# Nanobody replacements against human D-dopachrome decarboxylase

Target, human D-dopachrome decarboxylase: PFLELDTNLPANRVPAGLEKRLCAAAASILGKPADRVNVTVRPGLAMALSGSTEPCAQLSISSIGVVGTAEDNRSHSAHFFEFLTKELALGQDRILIRFFPLESWQIGKIGTVMTFL

Starting nanobody (numbered sequentially, not by an antibody scheme): QLQLVESGGGLVQPGGSLRLSCAASGFDFEYSDMAWVRQPHGKGLEYIATIFFLFGKIWYSDSVKGRFTISRDNAKNTLYLQMNSLKPEDTAMYYCAKTYGLLGRPGEIEYKGQGTQVTVSS

Computed backbone of the complex, before any changes:
Amino acid sequence: PFLELDTNLPANRVPAGLEKRLCAAAASILGKPADRVNVTVRPGLAMALSGSTEPCAQLSISSIGVVGTAEDNRSHSAHFFEFLTKELALGQDRILIRFFPLESWQIGKIGTVMTFL
Amino acid sequence: QLQLVESGGGLVQPGGSLRLSCAASGFDFEYSDMAWVRQPHGKGLEYIATIFFLFGKIWYSDSVKGRFTISRDNAKNTLYLQMNSLKPEDTAMYYCAKTYGLLGRPGEIEYKGQGTQVTVSS
């Protein structure tokens, strides 16, 4: 899975090691091996969320399987919100999560796609 | 190098108790989902208990619920299984496993140790 966390929090307000902890959290929440979870944290961005530039974050989650139903994503959302509100000290109304189901042919690796790996 | 070393198995009478330990090294134990799985002689693997990194969530199979307790000590990188009210059908090789799975469900085994034998017999 791929997780991209965008935030307008400055880099010094993002807890150290968040990328590692988010990797572990995603492994547990999504049911994927931690060494297959790829995390990027992008602080200091110009952002507006729900029309406001107050501190906020957006998490994008792309994965083969596990994010394809409303029921699964509702559960994932609840767990990721609990993690992010604690880590970033943001209210629930300042965080949004997007889920992107992927097919194996949509991920390139080692010069080919995951379909043939 | 990732290692899981189980201990604490042995011969015990029905109704007895036993505590298994698993020493872990070579990975971030605190951030890992861990499980106990067992294999009765000549049969497949059975997940019996999982303890998750997030929120301290725990899952037990119906066959052991109420009798077994999984726990972990992150300071010692050690996973435990307290087994009470043991039955002959609990006889199996018990493995400590590093796993991944959805919260509240067993998942796939990423790595398991060599196992420790538990025999419940009169």

All structures and binding outcomes here are computed predictions, not measurements.

## Design 1: Y31->W

Y31->W enlarges an aromatic side chain in the binder's CDR1. The starting nanobody has no reliable placement on the target, so the tyrosine has no assignable partners. Our model estimates that the replacement leaves binding about the same. The placement stays uncertain, and the starting sequence remains the current lead.

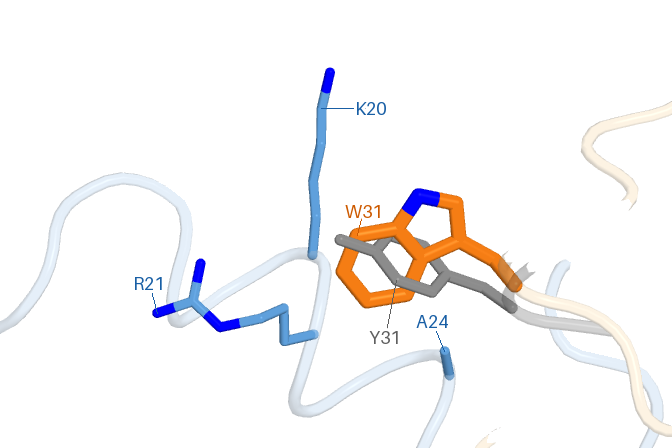
Binder Y31->W, with the old side chain in gray, the new one in orange, and target K20, R21 and A24 in blue. Here and below, any dashes link polar atoms that lie close in one sampled model; a bond that most other predictions lack is treated as absent in the text.

## Design 2: E110->W

E110->W trades an acidic CDR3 residue, also without assignable partners, for a bulky aromatic. It is evaluated for its effect on binding, and the prediction is unfavorable. There is still no dependable complex to explain why, and E110 stays.

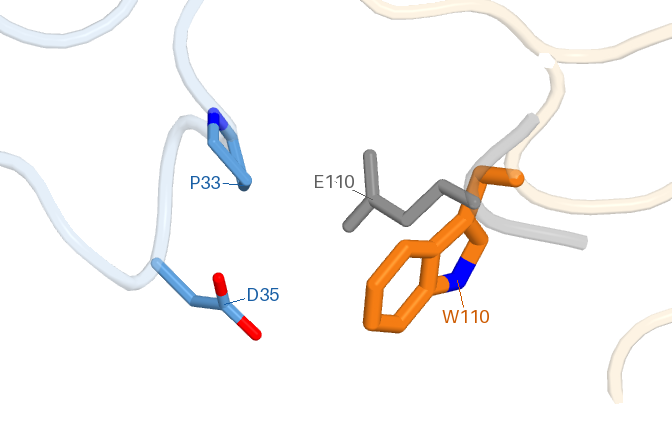
Binder E110->W, shown with target P33 and D35.

## Design 3: F53->W and R105->G

F53->W enlarges a CDR2 ring, while R105->G removes a long, positive side chain from CDR3. Neither old residue has defined contacts. The pair, when placed in the current lead, seems favorable to predicted binding, and both are carried forward.

The nanobody now settles against a target helix. W53 rests on target A24 and A25 and hydrogen bonds to S28 and the A24 backbone. G105 makes no consistent contact, but losing the arginine may remove an obstacle or let CDR3 bend differently. This comparison alone cannot divide the credit.

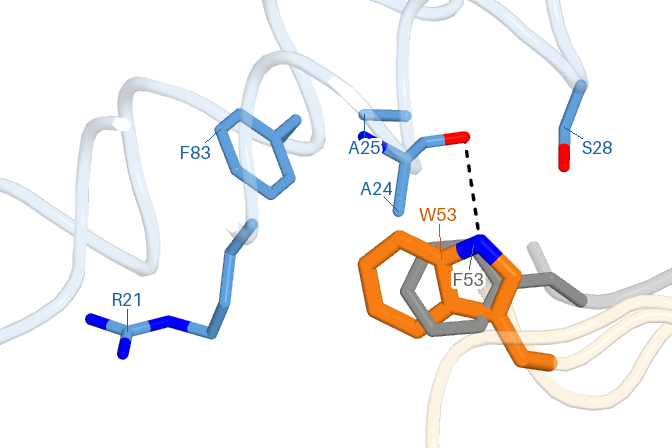
Binder F53->W, shown with target R21, A24, A25, S28 and F83.

## Design 4: L54->M

L54->M changes a CDR2 leucine that lies against target A25, I29 and F83. Our model estimates that it boosts binding, so M54 joins the current lead.

Methionine touches the same residues, while binder W53 picks up target R21 and binder Y100 picks up target A27. A flexible, unbranched chain probably fits this hydrophobic patch more comfortably, letting the surrounding loops settle closer.

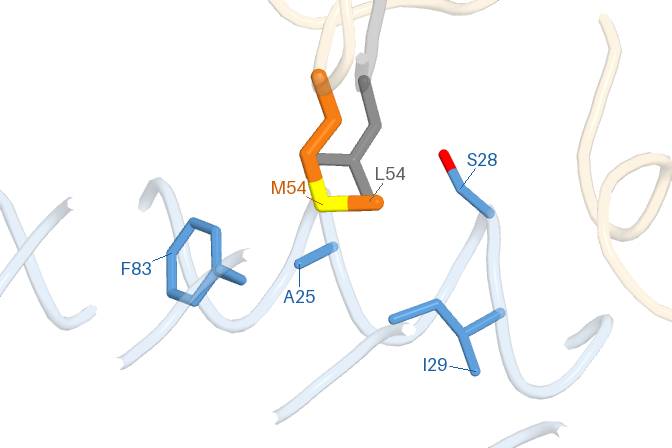
Binder L54->M, shown with target A25, S28, I29 and F83.

## Design 5: G101->S

G101->S adds a small polar side chain where the CDR3 backbone hydrogen bonds to the backbone of target A27. Evaluated for its effect on binding, it is predicted to be strongly unfavorable.

The model can no longer place the nanobody reliably. The bond may depend on a close approach or on backbone angles that suit glycine, so G101 stays.

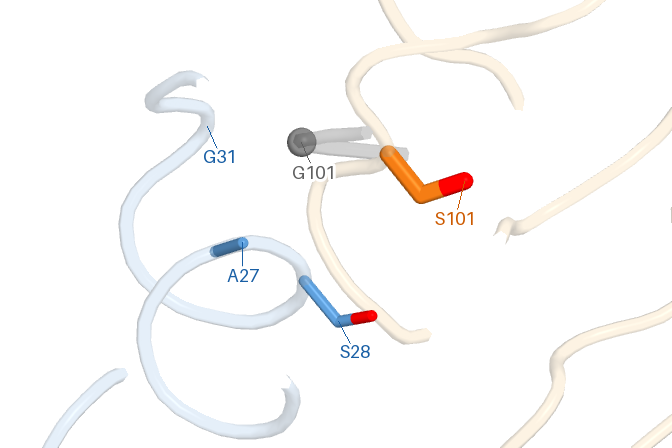
Binder G101->S, shown with target A27, S28 and G31.

## Design 6: W53->F and M54->L

W53->F and M54->L restore the original CDR2. In the current lead, W53 touches target R21, A24 and A25 and hydrogen bonds to S28, while M54 touches A25, I29 and F83. The pair seems probably unfavorable to predicted binding and is not kept.

F53 reaches only target R21 and A24, and L54 only I29 and F83, although binder Y31 gains target K20. Uncovering A25 could account for a loss. This design also differs from the start only by R105->G yet has a defined placement, suggesting that this replacement is enough to establish one.

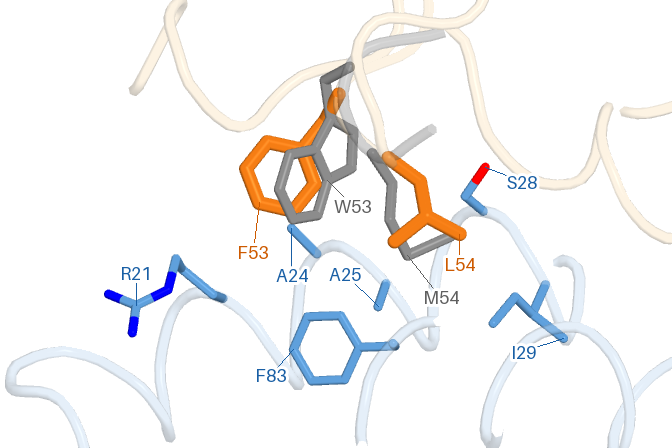
Binder W53->F and M54->L, shown with target R21, A24, A25, S28, I29 and F83.

## Design 7: Y100->Q

Y100->Q removes a CDR3 ring that lies across target A27 and the adjoining loop residues G31, K32 and P33. Our model estimates that it sharply diminishes binding, and Y100 stays.

No trustworthy complex remains. Flat rings sit well against proline and exposed backbone, and flexible, polar glutamine likely cannot supply that surface.

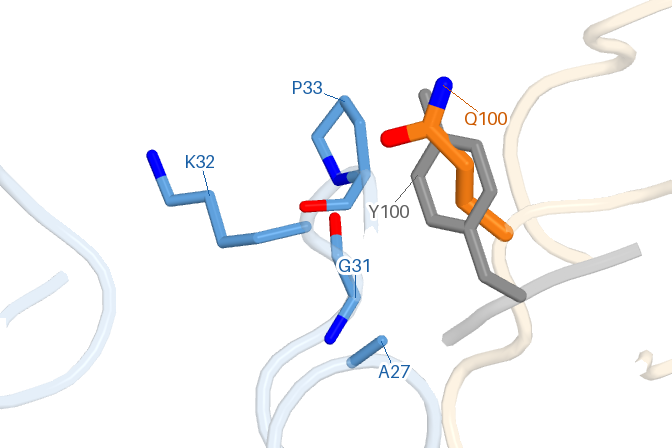
Binder Y100->Q, shown with target A27, G31, K32 and P33.

## Design 8: G101->N

G101->N puts an amide side chain on the residue that bonds to the backbone of target A27. The computed call on binding is strongly unfavorable, and the current lead is unchanged.

The placement becomes uncertain. Asparagine often tolerates glycine-like backbone angles, so this hints that lack of room is part of the problem.

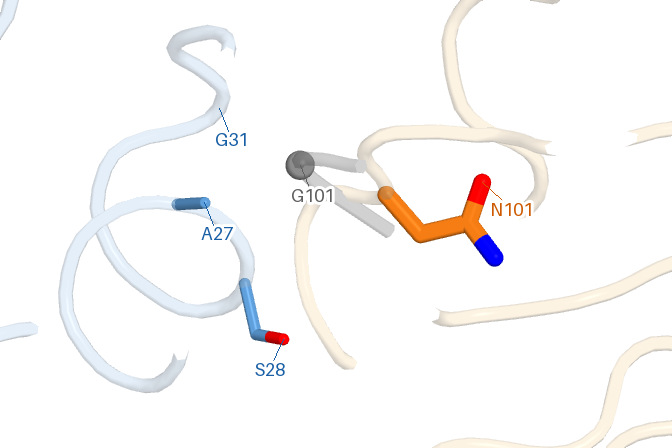
Binder G101->N, shown with target A27, S28 and G31.

## Design 9: L103->G

L103->G strips the side chain from a CDR3 residue that leans on target S28 and shares a backbone hydrogen bond with it. Placed in the current lead, it seems inconsequential for predicted binding and is not adopted.

G103 has no lasting contact, but binder L102 takes over both interactions with S28. Binder K57 gains a hydrogen bond to target H79, while W53 loses target R21 and M54 loses target F83. The loop apparently shifts to compensate, with gains and losses roughly cancelling.

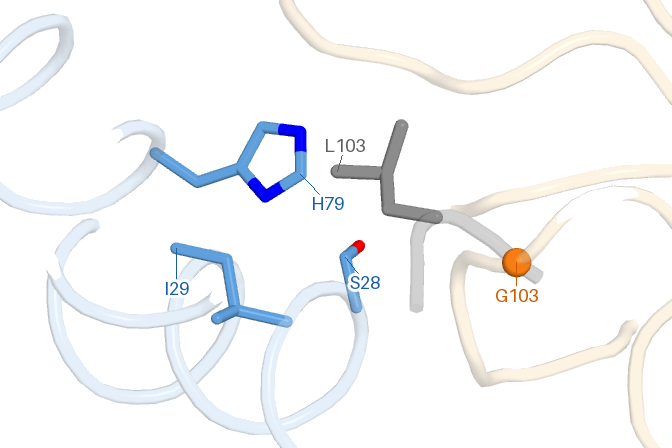
Binder L103->G, shown with target S28, I29 and H79.

## Design 10: Y100->L and G101->P

Y100->L changes the ring covering target A27, G31, K32 and P33, and G101->P changes the backbone partner of A27. Our model estimates that together they greatly diminish binding, so neither is kept.

The nanobody has no convincing placement. Leucine lacks a flat face, and proline restricts the backbone and has no amide hydrogen to donate. Either or both could be responsible.

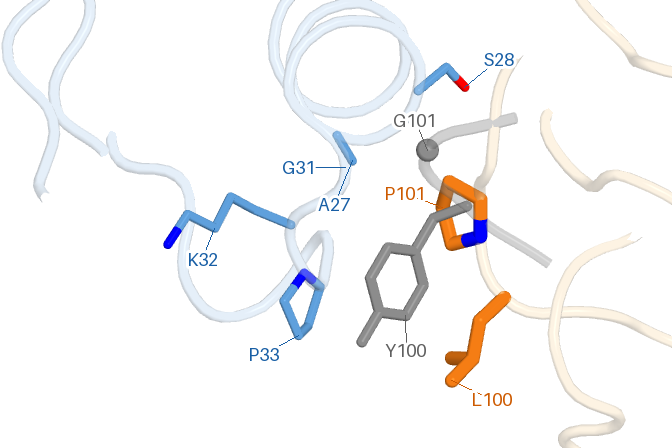
Binder Y100->L and G101->P, shown with target A27, S28, G31, K32 and P33.

## Design 11: Y100->W

Y100->W puts a larger aromatic where tyrosine meets target A27 and the G31 to P33 loop. It is evaluated for binding, and the prediction is strongly unfavorable.

The complex loses its defined arrangement, and Y100 stays. Taken with the glutamine result, this suggests that the site depends on tyrosine's particular size and shape, and that being aromatic is not enough.

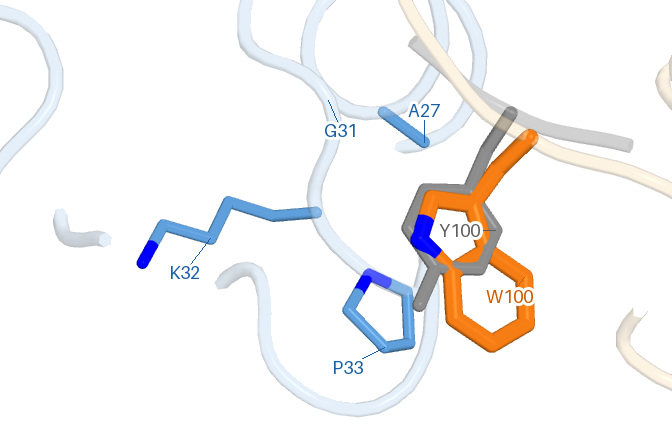
Binder Y100->W, shown with target A27, G31, K32 and P33.

## Design 12: D33->Q

D33->Q lengthens and neutralizes a CDR1 side chain that hydrogen bonds to target S28. In the current lead, it seems highly unfavorable to predicted binding and is dropped.

The model finds no reliable way to seat the nanobody. A short carboxylate may meet the serine at just the distance needed, with little space for a longer amide.

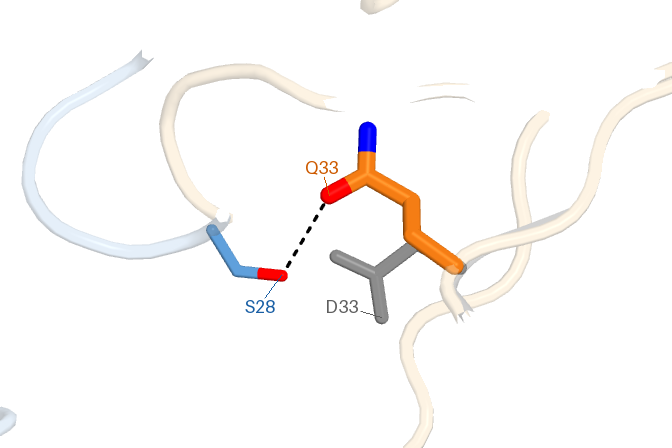
Binder D33->Q, shown with target S28.

## Design 13: G101->H

G101->H introduces an imidazole ring beside the backbone hydrogen bond to target A27. Our model estimates that it severely diminishes binding, so the glycine is retained.

Again there is no credible placement. Serine, asparagine and histidine all fare similarly, which fits a position with no room for a side chain.

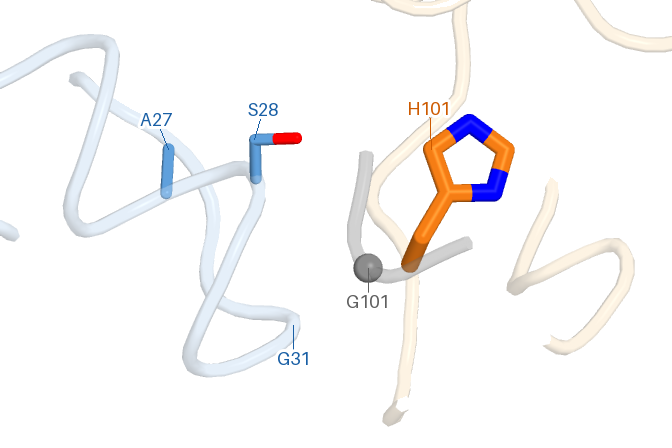
Binder G101->H, shown with target A27, S28 and G31.

## Design 14: W53->F

W53->F now comes alone, with M54 in place. The tryptophan contacts target R21, A24 and A25 and hydrogen bonds to S28. The replacement seems favorable to predicted binding, and this design becomes the current lead.

F53 keeps only target R21 and A24, but binder Y31 gains target K20 and A24, and M54 gains target E82. The smaller ring may let its neighbors approach closely enough to outweigh the lost hydrogen bond. Design 6 differs from this one only by having leucine at 54, which points to M54->L as the cause of its probable setback.

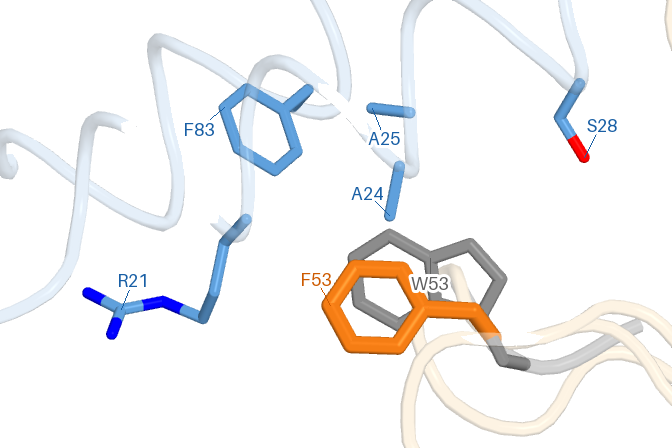
Binder W53->F, shown with target R21, A24, A25, S28 and F83.

## Design 15: K57->H

K57->H changes a CDR2 lysine that forms a salt bridge with target E82. The computed call on binding is strongly unfavorable, and K57 stays.

H57 still touches E82 and hydrogen bonds to it, but the salt bridge is gone. Binder F53 gains target A25, and L102 gains target L30 and G31. Meanwhile, binder Y31 loses target A24, and M54 loses target E82 and F83. Shorter and mostly neutral, histidine likely weakens the charge attraction and shifts the interface.

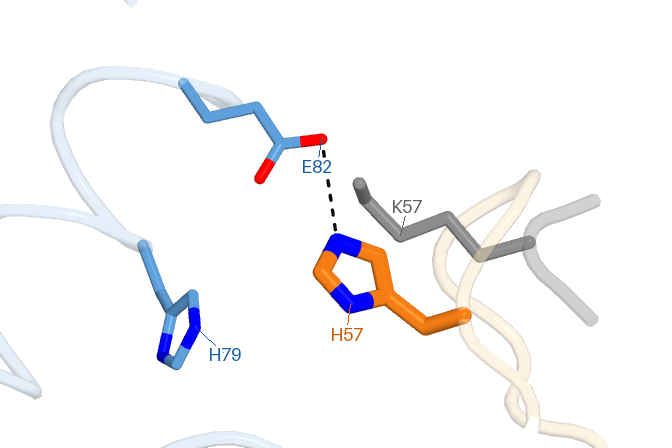
Binder K57->H, shown with target H79 and E82.

## The resulting nanobody: L54->M and R105->G

Design 14 is the best overall. It is predicted to bind far better than the start, with moderate confidence in the modelled interface.

Its sequence: QLQLVESGGGLVQPGGSLRLSCAASGFDFEYSDMAWVRQPHGKGLEYIATIFFMFGKIWYSDSVKGRFTISRDNAKNTLYLQMNSLKPEDTAMYYCAKTYGLLGGPGEIEYKGQGTQVTVSS

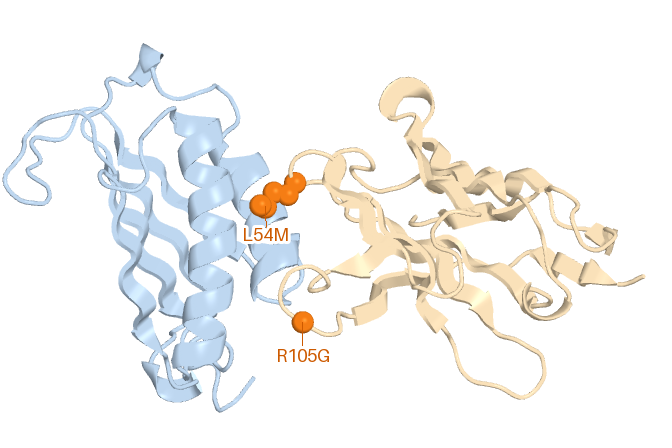
The whole final complex, with the target in pale blue, the binder in pale orange, and the replacements L54->M and R105->G as orange spheres.

## What this target wants from a binder

The predictions favor a close fit around target A27 and S28. Binder G101 bonds to the A27 backbone, L103 and G104 bond to the S28 backbone, and the short, acidic D33 also hydrogen bonds to S28. Tyrosine at binder position 100 covers the neighboring target loop. The leucine side chain at 103 appears dispensable, while glycine is favored over arginine at 105 despite making no steady contact.

In CDR2, the predictions favor flexible, hydrophobic M54 against target A25, E82 and F83, with phenylalanine beside it at 53 and positive K57 paired with target E82. Binder F55 rests on target E82, F83 and K86, and binder D28 forms a salt bridge with target K20, though neither is varied here. Binder Y31 covers target K20, R21 and A24.

The changes to avoid, according to the model, are adding a side chain at binder position 101, exchanging Y100 for glutamine or tryptophan, lengthening D33 to glutamine, and giving up the salt bridge at K57.